# Mutating a helical minibinder against a Fido domain protein

The target was a Fido domain-containing protein from Bacillota: MIWVTVEDVIAVHSRIIKASGGLDGIRDRNSLEAAVNAPLQTFAGFDLFETDLAKIARIGFGLASNHAFLDGNKRIGAMMTQLLLKWNGYVLELKPGELADMFISIANGSAGEHELQAWIIQHLKDFSD

The starting design was a 63-residue minibinder: MSKERRKEIFRDLLDIAKQQSKIVEKFKRKGSATKEELEKNKRLGNKVRAIIKELKEALRRSQ

Modelled complex:
Amino acid sequence: MIWVTVEDVIAVHSRIIKASGGLDGIRDRNSLEAAVNAPLQTFAGFDLFETDLAKIARIGFGLASNHAFLDGNKRIGAMMTQLLLKWNGYVLELKPGELADMFISIANGSAGEHELQAWIIQHLKDFSD
Amino acid sequence: MSKERRKEIFRDLLDIAKQQSKIVEKFKRKGSATKEELEKNKRLGNKVRAIIKELKEALRRSQ
Repeated sequence: MIWVTVEDVIAVHSRIIKASGGLDGIRDRNSLEAAVNAPLQTFAGFDLFETDLAKIARIGFGLASNHAFLDGNKRIGAMMTQLLLKWNGYVLELKPGELADMFISIANGSAGEHELQAWIIQHLKDFSD
Repeated sequence: MSKERRKEIFRDLLDIAKQQSKIVEKFKRKGSATKEELEKNKRLGNKVRAIIKELKEALRRSQ
């Protein structure tokens, strides 16, 4: 599985801020490290987030909800979800605004990581022959 | 991949995700999980990996 470092996430976030505005910078580095590393958590030698999709949903949720950055927390959550899906060979089918709406729901507390994972599954590109 | 197989796959992926989330939610609540729950989560993960391999192979054929 292709994954990211904290430094990778900071670089992507800085580009988002340059493109769309807001304050660049980290509010809480421990919260950022937690968001990037929580999907890799193990217990008794077992992965808690056992699949690629579970891990990607967890980091997307954590970045959007942990408030690690001064601004752009929803945007970095949405962007990292989309990038990690793409880099790991997943193709989404999305209508305009669907990704943003999902991440608004995460940020306001109406959707959790499990809802994000289900949403990702429901939007995987249909390849029936 | 047939329409029937595709519908089955997405139903199975959603059902497995629901089962796995119950295990994670219990872990968050109790701070622990039984060996049986952890082994089930791994078996469910193996099923997802096999299904995803099938989906990725179908994607390559459609290109």

The binder's two helices lay across a site running from the target's loop at F43 to T51, over its helix at E113 to Q122, to a patch around Y90 and the tail at D126 and F127. All structures and binding outcomes here were computed, not measured. Each step mutated the best design so far, called the parent sequence.

## Step 1: R49V

The R49V variant was predicted to bind far worse. On binder helix 2, R49 had formed a salt bridge with target E50 and hydrogen-bonded to its backbone. Valine can do neither, which may explain why the variant had no reliable placement on the target.

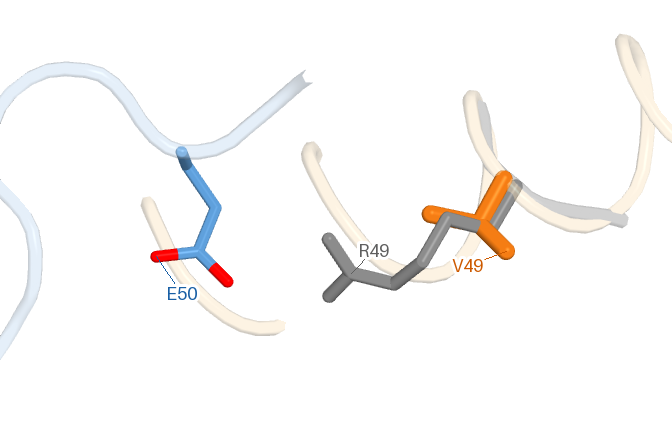
R49V beside target E50, with the old side chain gray, the new one orange and the target residue blue. Throughout, dashed lines are the polar contacts of just the one model drawn; the text counts only contacts that most of the models share.

## Step 2: S21A/F27Y

Next came S21A/F27Y, which sharply diminished predicted binding. On helix 1, S21 had rested against target H114, and F27 against target F43 and L48. The pair removed one hydroxyl and added another beside a hydrophobic patch. Either might have hurt, but the binding mode became uncertain and neither was tested alone.

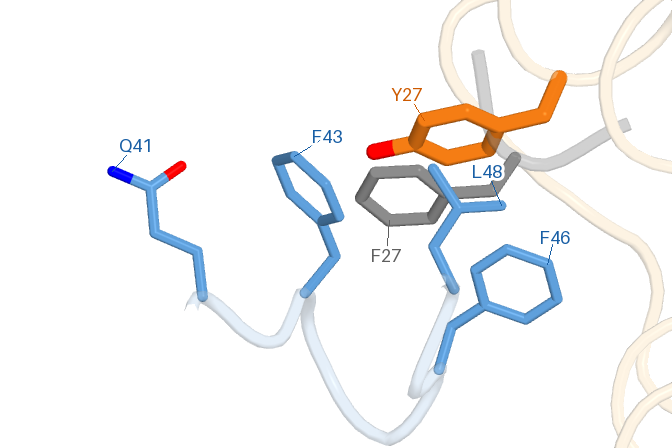
F27Y with target Q41, F43, F46 and L48.

## Step 3: N41V

N41V was expected to lower affinity greatly. N41, on helix 2, had hydrogen-bonded to the backbone of target L48. Valine lacks the amide for that bond and is a mediocre helix former, both plausible reasons why no convincing complex emerged.

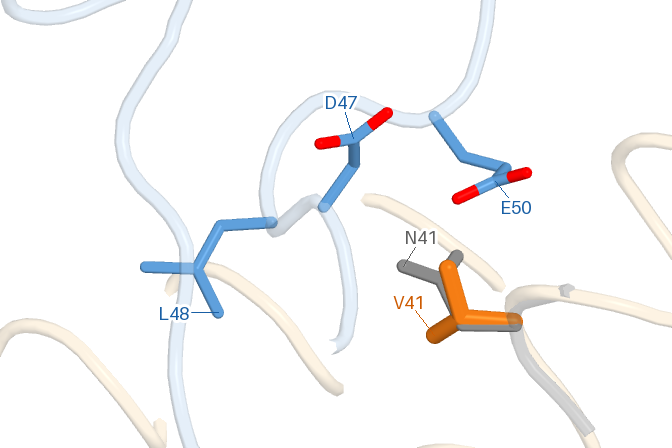
N41V with target D47, L48 and E50.

## Step 4: M1I/R49I

The binder carrying M1I/R49I fell far below the parent sequence in modelled binding, with no settled orientation. Its M1 had only grazed target F127 and S128. Losing arginine's polar grip on target E50 was the likelier cause, by analogy with step 1, though the mutations were not separated.

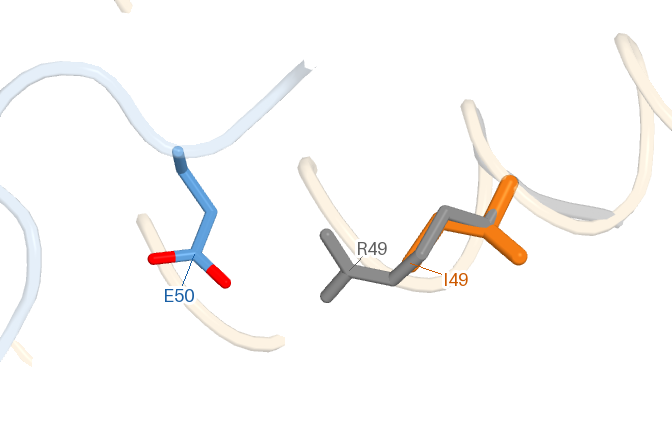
R49I beside target E50.

## Step 5: L38M

Predicted affinity increased following L38M, and the mutation was carried forward. On helix 2, methionine lay against target F43 and F46, as leucine had. Elsewhere, binder S21 gained a hydrogen bond to target H114, and binder A33 met target F43. The flexible, unbranched methionine may have fitted the aromatic rings better and let the binder settle.

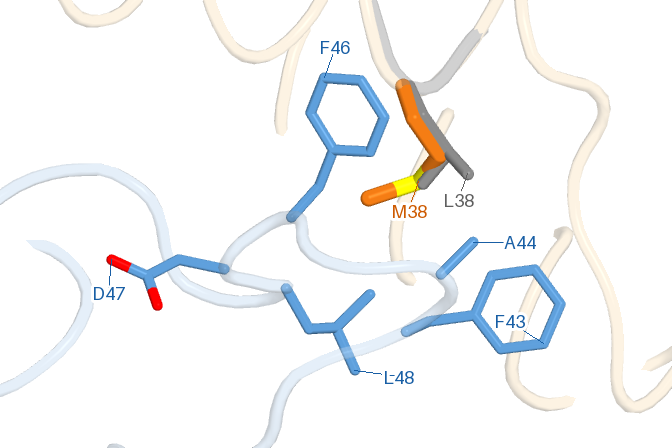
L38M with target F43, F46 and L48.

## Step 6: R6K

The R6K variant was predicted to bind far worse than the new parent sequence. Early in helix 1, R6 had lain against target D126 and F127, forming a salt bridge with the aspartate. Lysine kept the charge, yet the variant could not be placed reliably, suggesting that arginine's reach or hydrogen-bonding geometry mattered.

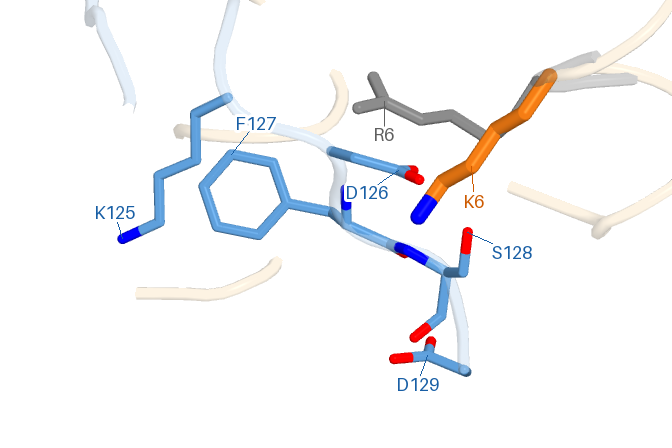
R6K beside target residues K125 to D129.

## Step 7: R6L/L13Y

This step examined R6L/L13Y. Computed binding was greatly diminished, and the complex was poorly defined. Leucine could not keep the salt bridge to target D126, while tyrosine may have crowded the spot where L13, also on helix 1, had met target I121. Their separate effects remained unknown.

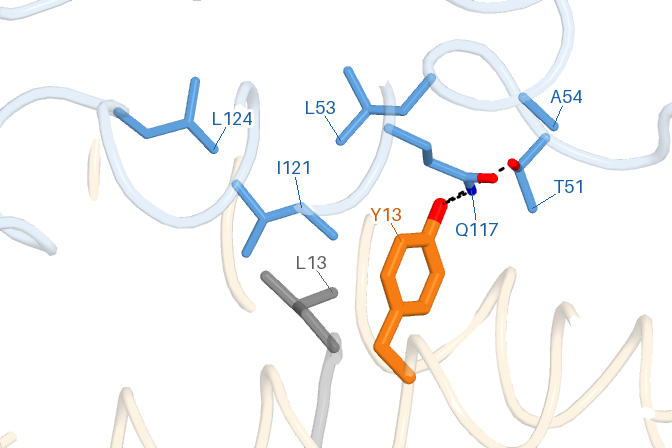
L13Y with target T51, Q117, I121 and L124.

## Step 8: I51L

I51L was expected to lower affinity. Neither side chain at this helix 2 position touched the target consistently, so the contacts did not explain the loss.

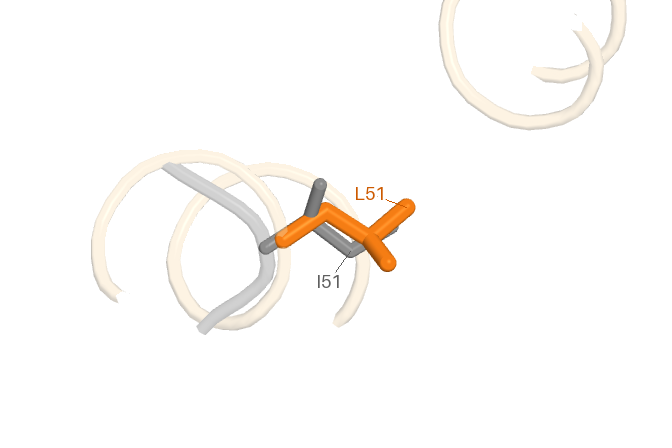
I51L, with no target residue near enough to draw.

## Step 9: R6K/R61K

The binder carrying R6K/R61K badly underperformed the parent sequence in predicted binding and had no clear binding mode. R61, late in helix 2, had made no lasting target contact. R6K, facing target D126, had been enough for such a loss in step 6, and R61K did not rescue it.

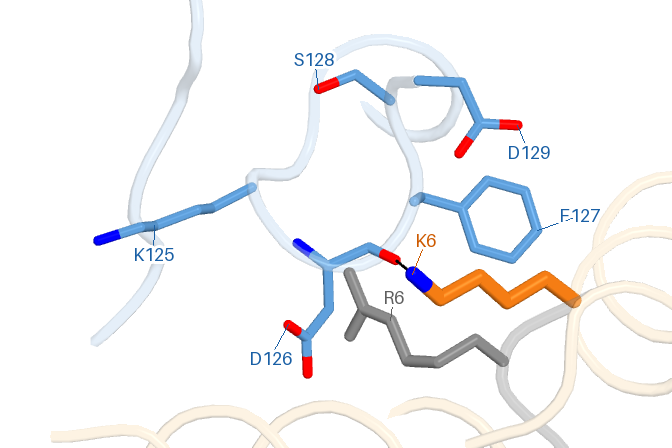
R6K near target D126, F127 and their neighbours.

## Step 10: A58N

Modelled affinity decreased steeply following A58N. Neither residue at this helix 2 position engaged the target steadily, but the packing elsewhere shifted. Binder F10 left target L124 for Q122 and F127, while target F127 lost binder L59 and gained binder I9. The cost may therefore have come indirectly, from a poorer fit around the target's tail.

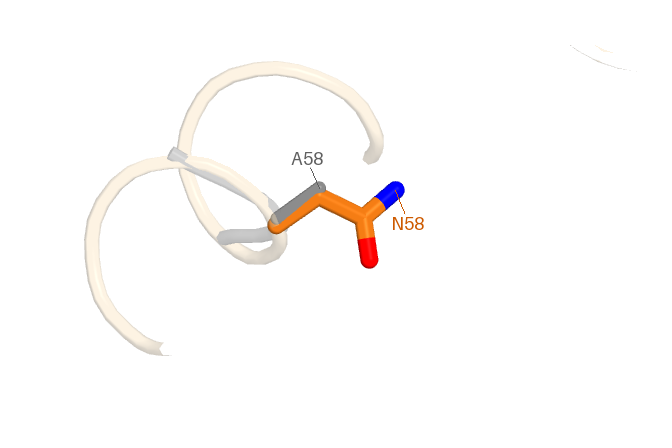
A58N, with no target residue within drawing distance.

## Step 11: L14V/R49K

The L14V/R49K variant was predicted to bind far worse, with no dependable placement. L14, on helix 1, had nestled against target A118, I121 and Q122, and binder R49 had held target E50. Both replacements kept the chemical class but shortened the side chain, so either may have fallen short of its partners.

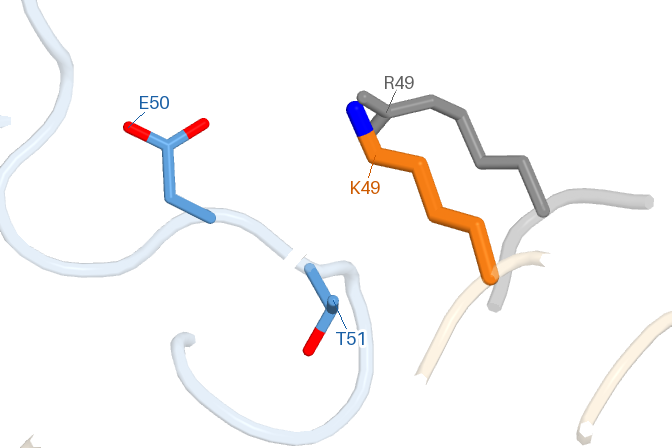
R49K with target E50 and T51.

## Step 12: M38A

With M38A, predicted binding was severely diminished, and the binder's position became uncertain. Alanine's methyl group probably could not reach across target F43 and F46. Leucine and methionine had both done so, suggesting that this patch needed hydrophobic bulk.

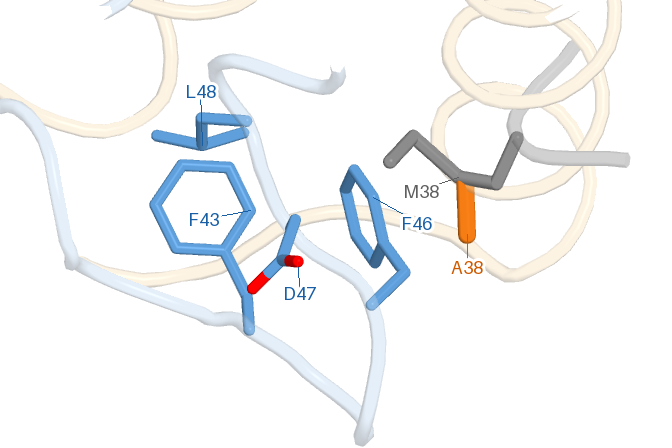
M38A with target F43, F46, D47 and L48.

## Step 13: F10R/A58N

F10R/A58N was expected to raise affinity greatly, and both mutations joined L38M in the parent sequence. On helix 1, F10 had contacted target I121 and L124, whereas R10 lay against target F127. Binder N58 now hydrogen-bonded to target D126.

A58N alone had been very harmful on the same parent sequence, so its value depended on position 10. Arginine pairs well with aromatic rings and may have held the target's tail where the asparagine could reach it. F10R was never tried alone, leaving the asparagine's share of the gain unknown.

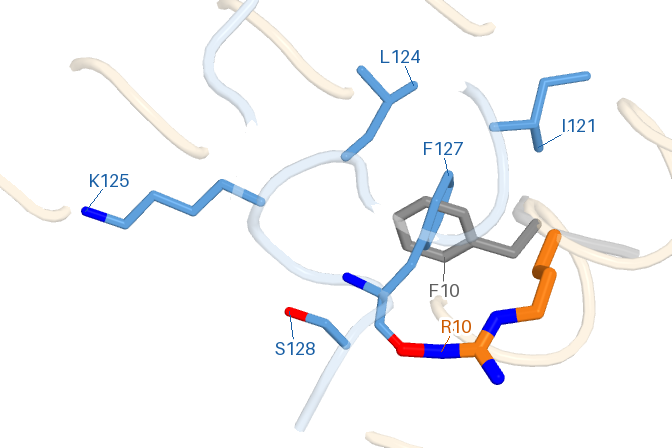
F10R with target I121, L124 and F127.

## Step 14: A33L

The binder carrying A33L roughly matched the parent sequence in predicted binding and was not kept. In the loop between the binder's helices, leucine touched target F43 as alanine had, and binder M38 regained a contact with that ring. The extra bulk apparently added little where F43 was already well covered.

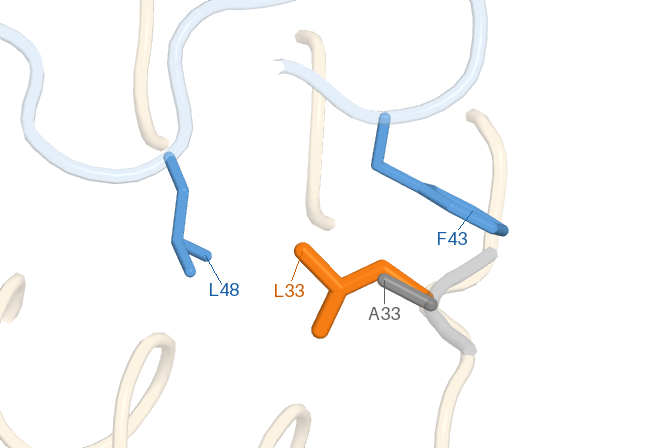
A33L with target F43 and L48.

## Step 15: V24I

Computed affinity was essentially maintained following V24I, so valine stayed. On helix 1, both side chains sat against target L48, F49 and H114. The pocket seemed to have room for another carbon without rewarding it.

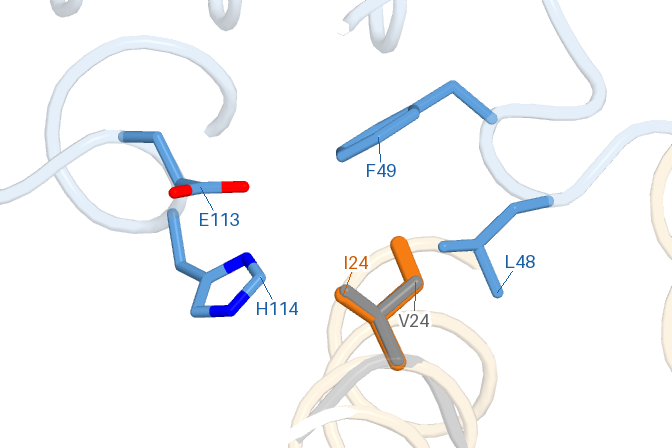
V24I with target L48, F49, E113 and H114.

## Step 16: S32P/K56N

The S32P/K56N variant was predicted to bind far worse. In the binder's loop, proline kept serine's contact with target F43, but neighbouring A33 lost its own. On helix 2, K56 had stretched along target G89 and Y90 and hydrogen-bonded to the backbone of target N88, whereas the shorter asparagine made no stable contact. Lost reach, a reshaped loop or both could have been responsible.

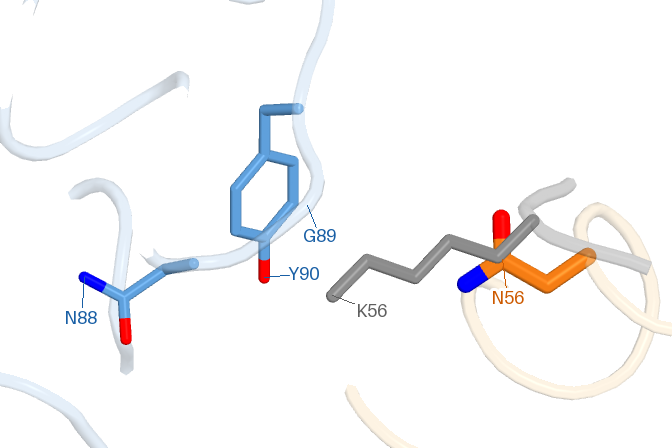
K56N with target N88, G89 and Y90.

## Step 17: L59Y

Here the mutation was L59Y, which left modelled binding about the same and was not adopted. Late in helix 2, leucine had only brushed target V91 and D126. Tyrosine pressed against target V91 and K125 and hydrogen-bonded to the latter's backbone, so a richer set of contacts did not guarantee a better prediction.

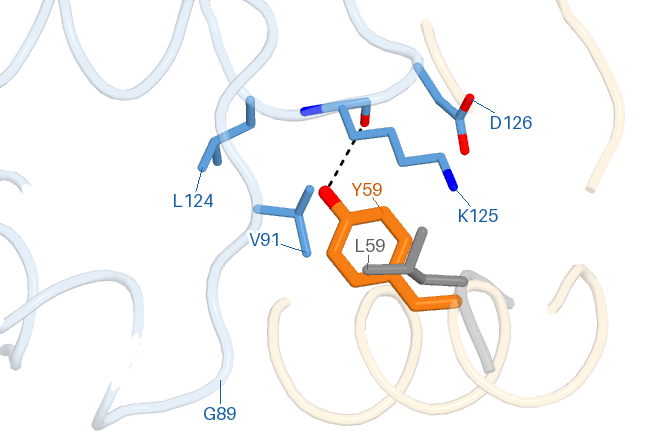
L59Y with target V91, K125 and D126.

## Step 18: K28N

K28N was expected to leave affinity largely intact, and lysine stayed. On helix 1, K28 had formed a salt bridge with target E113 but also sat near the positive target R58. Asparagine gave up both. Binder E25 no longer lay near the like-charged target E113, binder S21 and E25 lost hydrogen bonds to target H114, and binder K42 gained contact with target E50. Gains and losses may have cancelled.

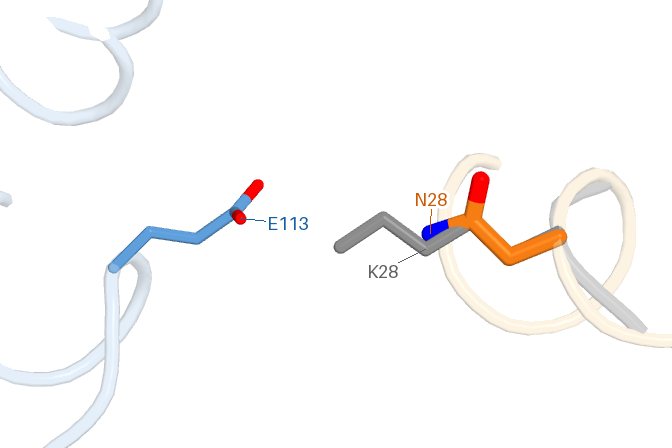
K28N beside target E113.

## Step 19: Q20T/R49K

Predicted affinity decreased sharply following Q20T/R49K. On helix 1, Q20 had skimmed target E50 and T51, while threonine made no consistent contact. Binder K49 kept the salt bridge to target E50 but lost the backbone hydrogen bond, and a new bond from binder N41 to the backbone of target D47 did not compensate. A need for arginine's backbone bond would fit every variant at position 49, although R49K was never isolated.

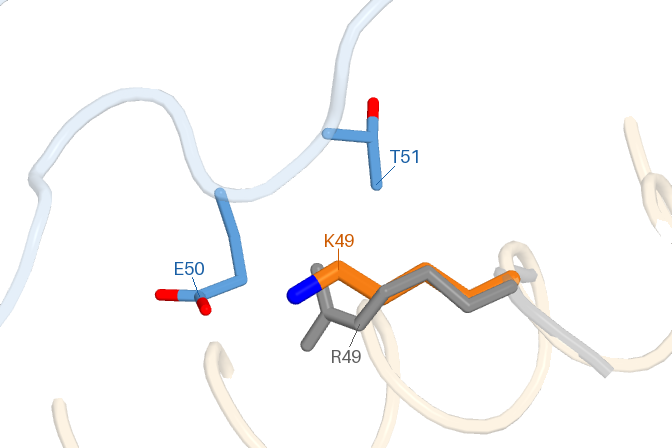
R49K near target E50 and T51.

## The final design and what this target wants

The best design carried F10R/L38M/A58N and was predicted to bind far better than the start, with a confidently modelled interface: MSKERRKEIRRDLLDIAKQQSKIVEKFKRKGSATKEEMEKNKRLGNKVRAIIKELKENLRRSQ

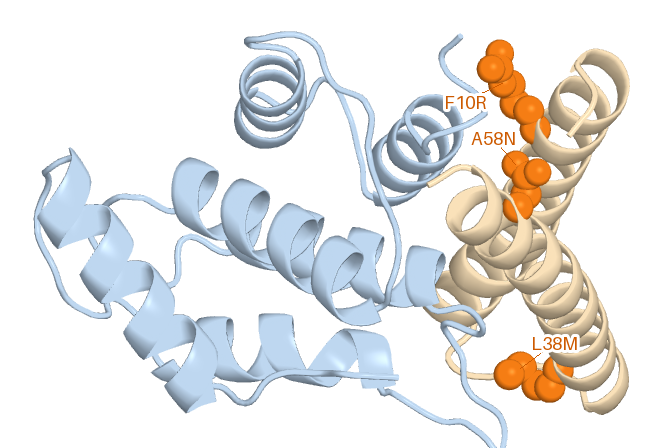
The final complex, with the target pale blue, the binder pale orange and the side chains of F10R/L38M/A58N as orange spheres.

Along the target's F43 to T51 loop, the predictions favored a sizeable hydrophobic residue at binder position 38, with methionine ahead of leucine. They also favored polar side chains able to bond to that loop's backbone, namely binder N41 and R49. At the target's D126 and F127, they favored binder R6, along with R10 and N58 as a pair. Binder L13 and L14 against the target helix, F27 against target F43 and L48, and K56 near target Y90 looked worth keeping, though that evidence came only from double mutations.

The changes to avoid, by these predictions, were replacing binder R6 or R49, putting valine at 41 or leucine at 51, shrinking 38 to alanine, and introducing N58 without R10. Binder positions 24, 28, 33 and 59 tolerated the substitutions tried but gained nothing from them.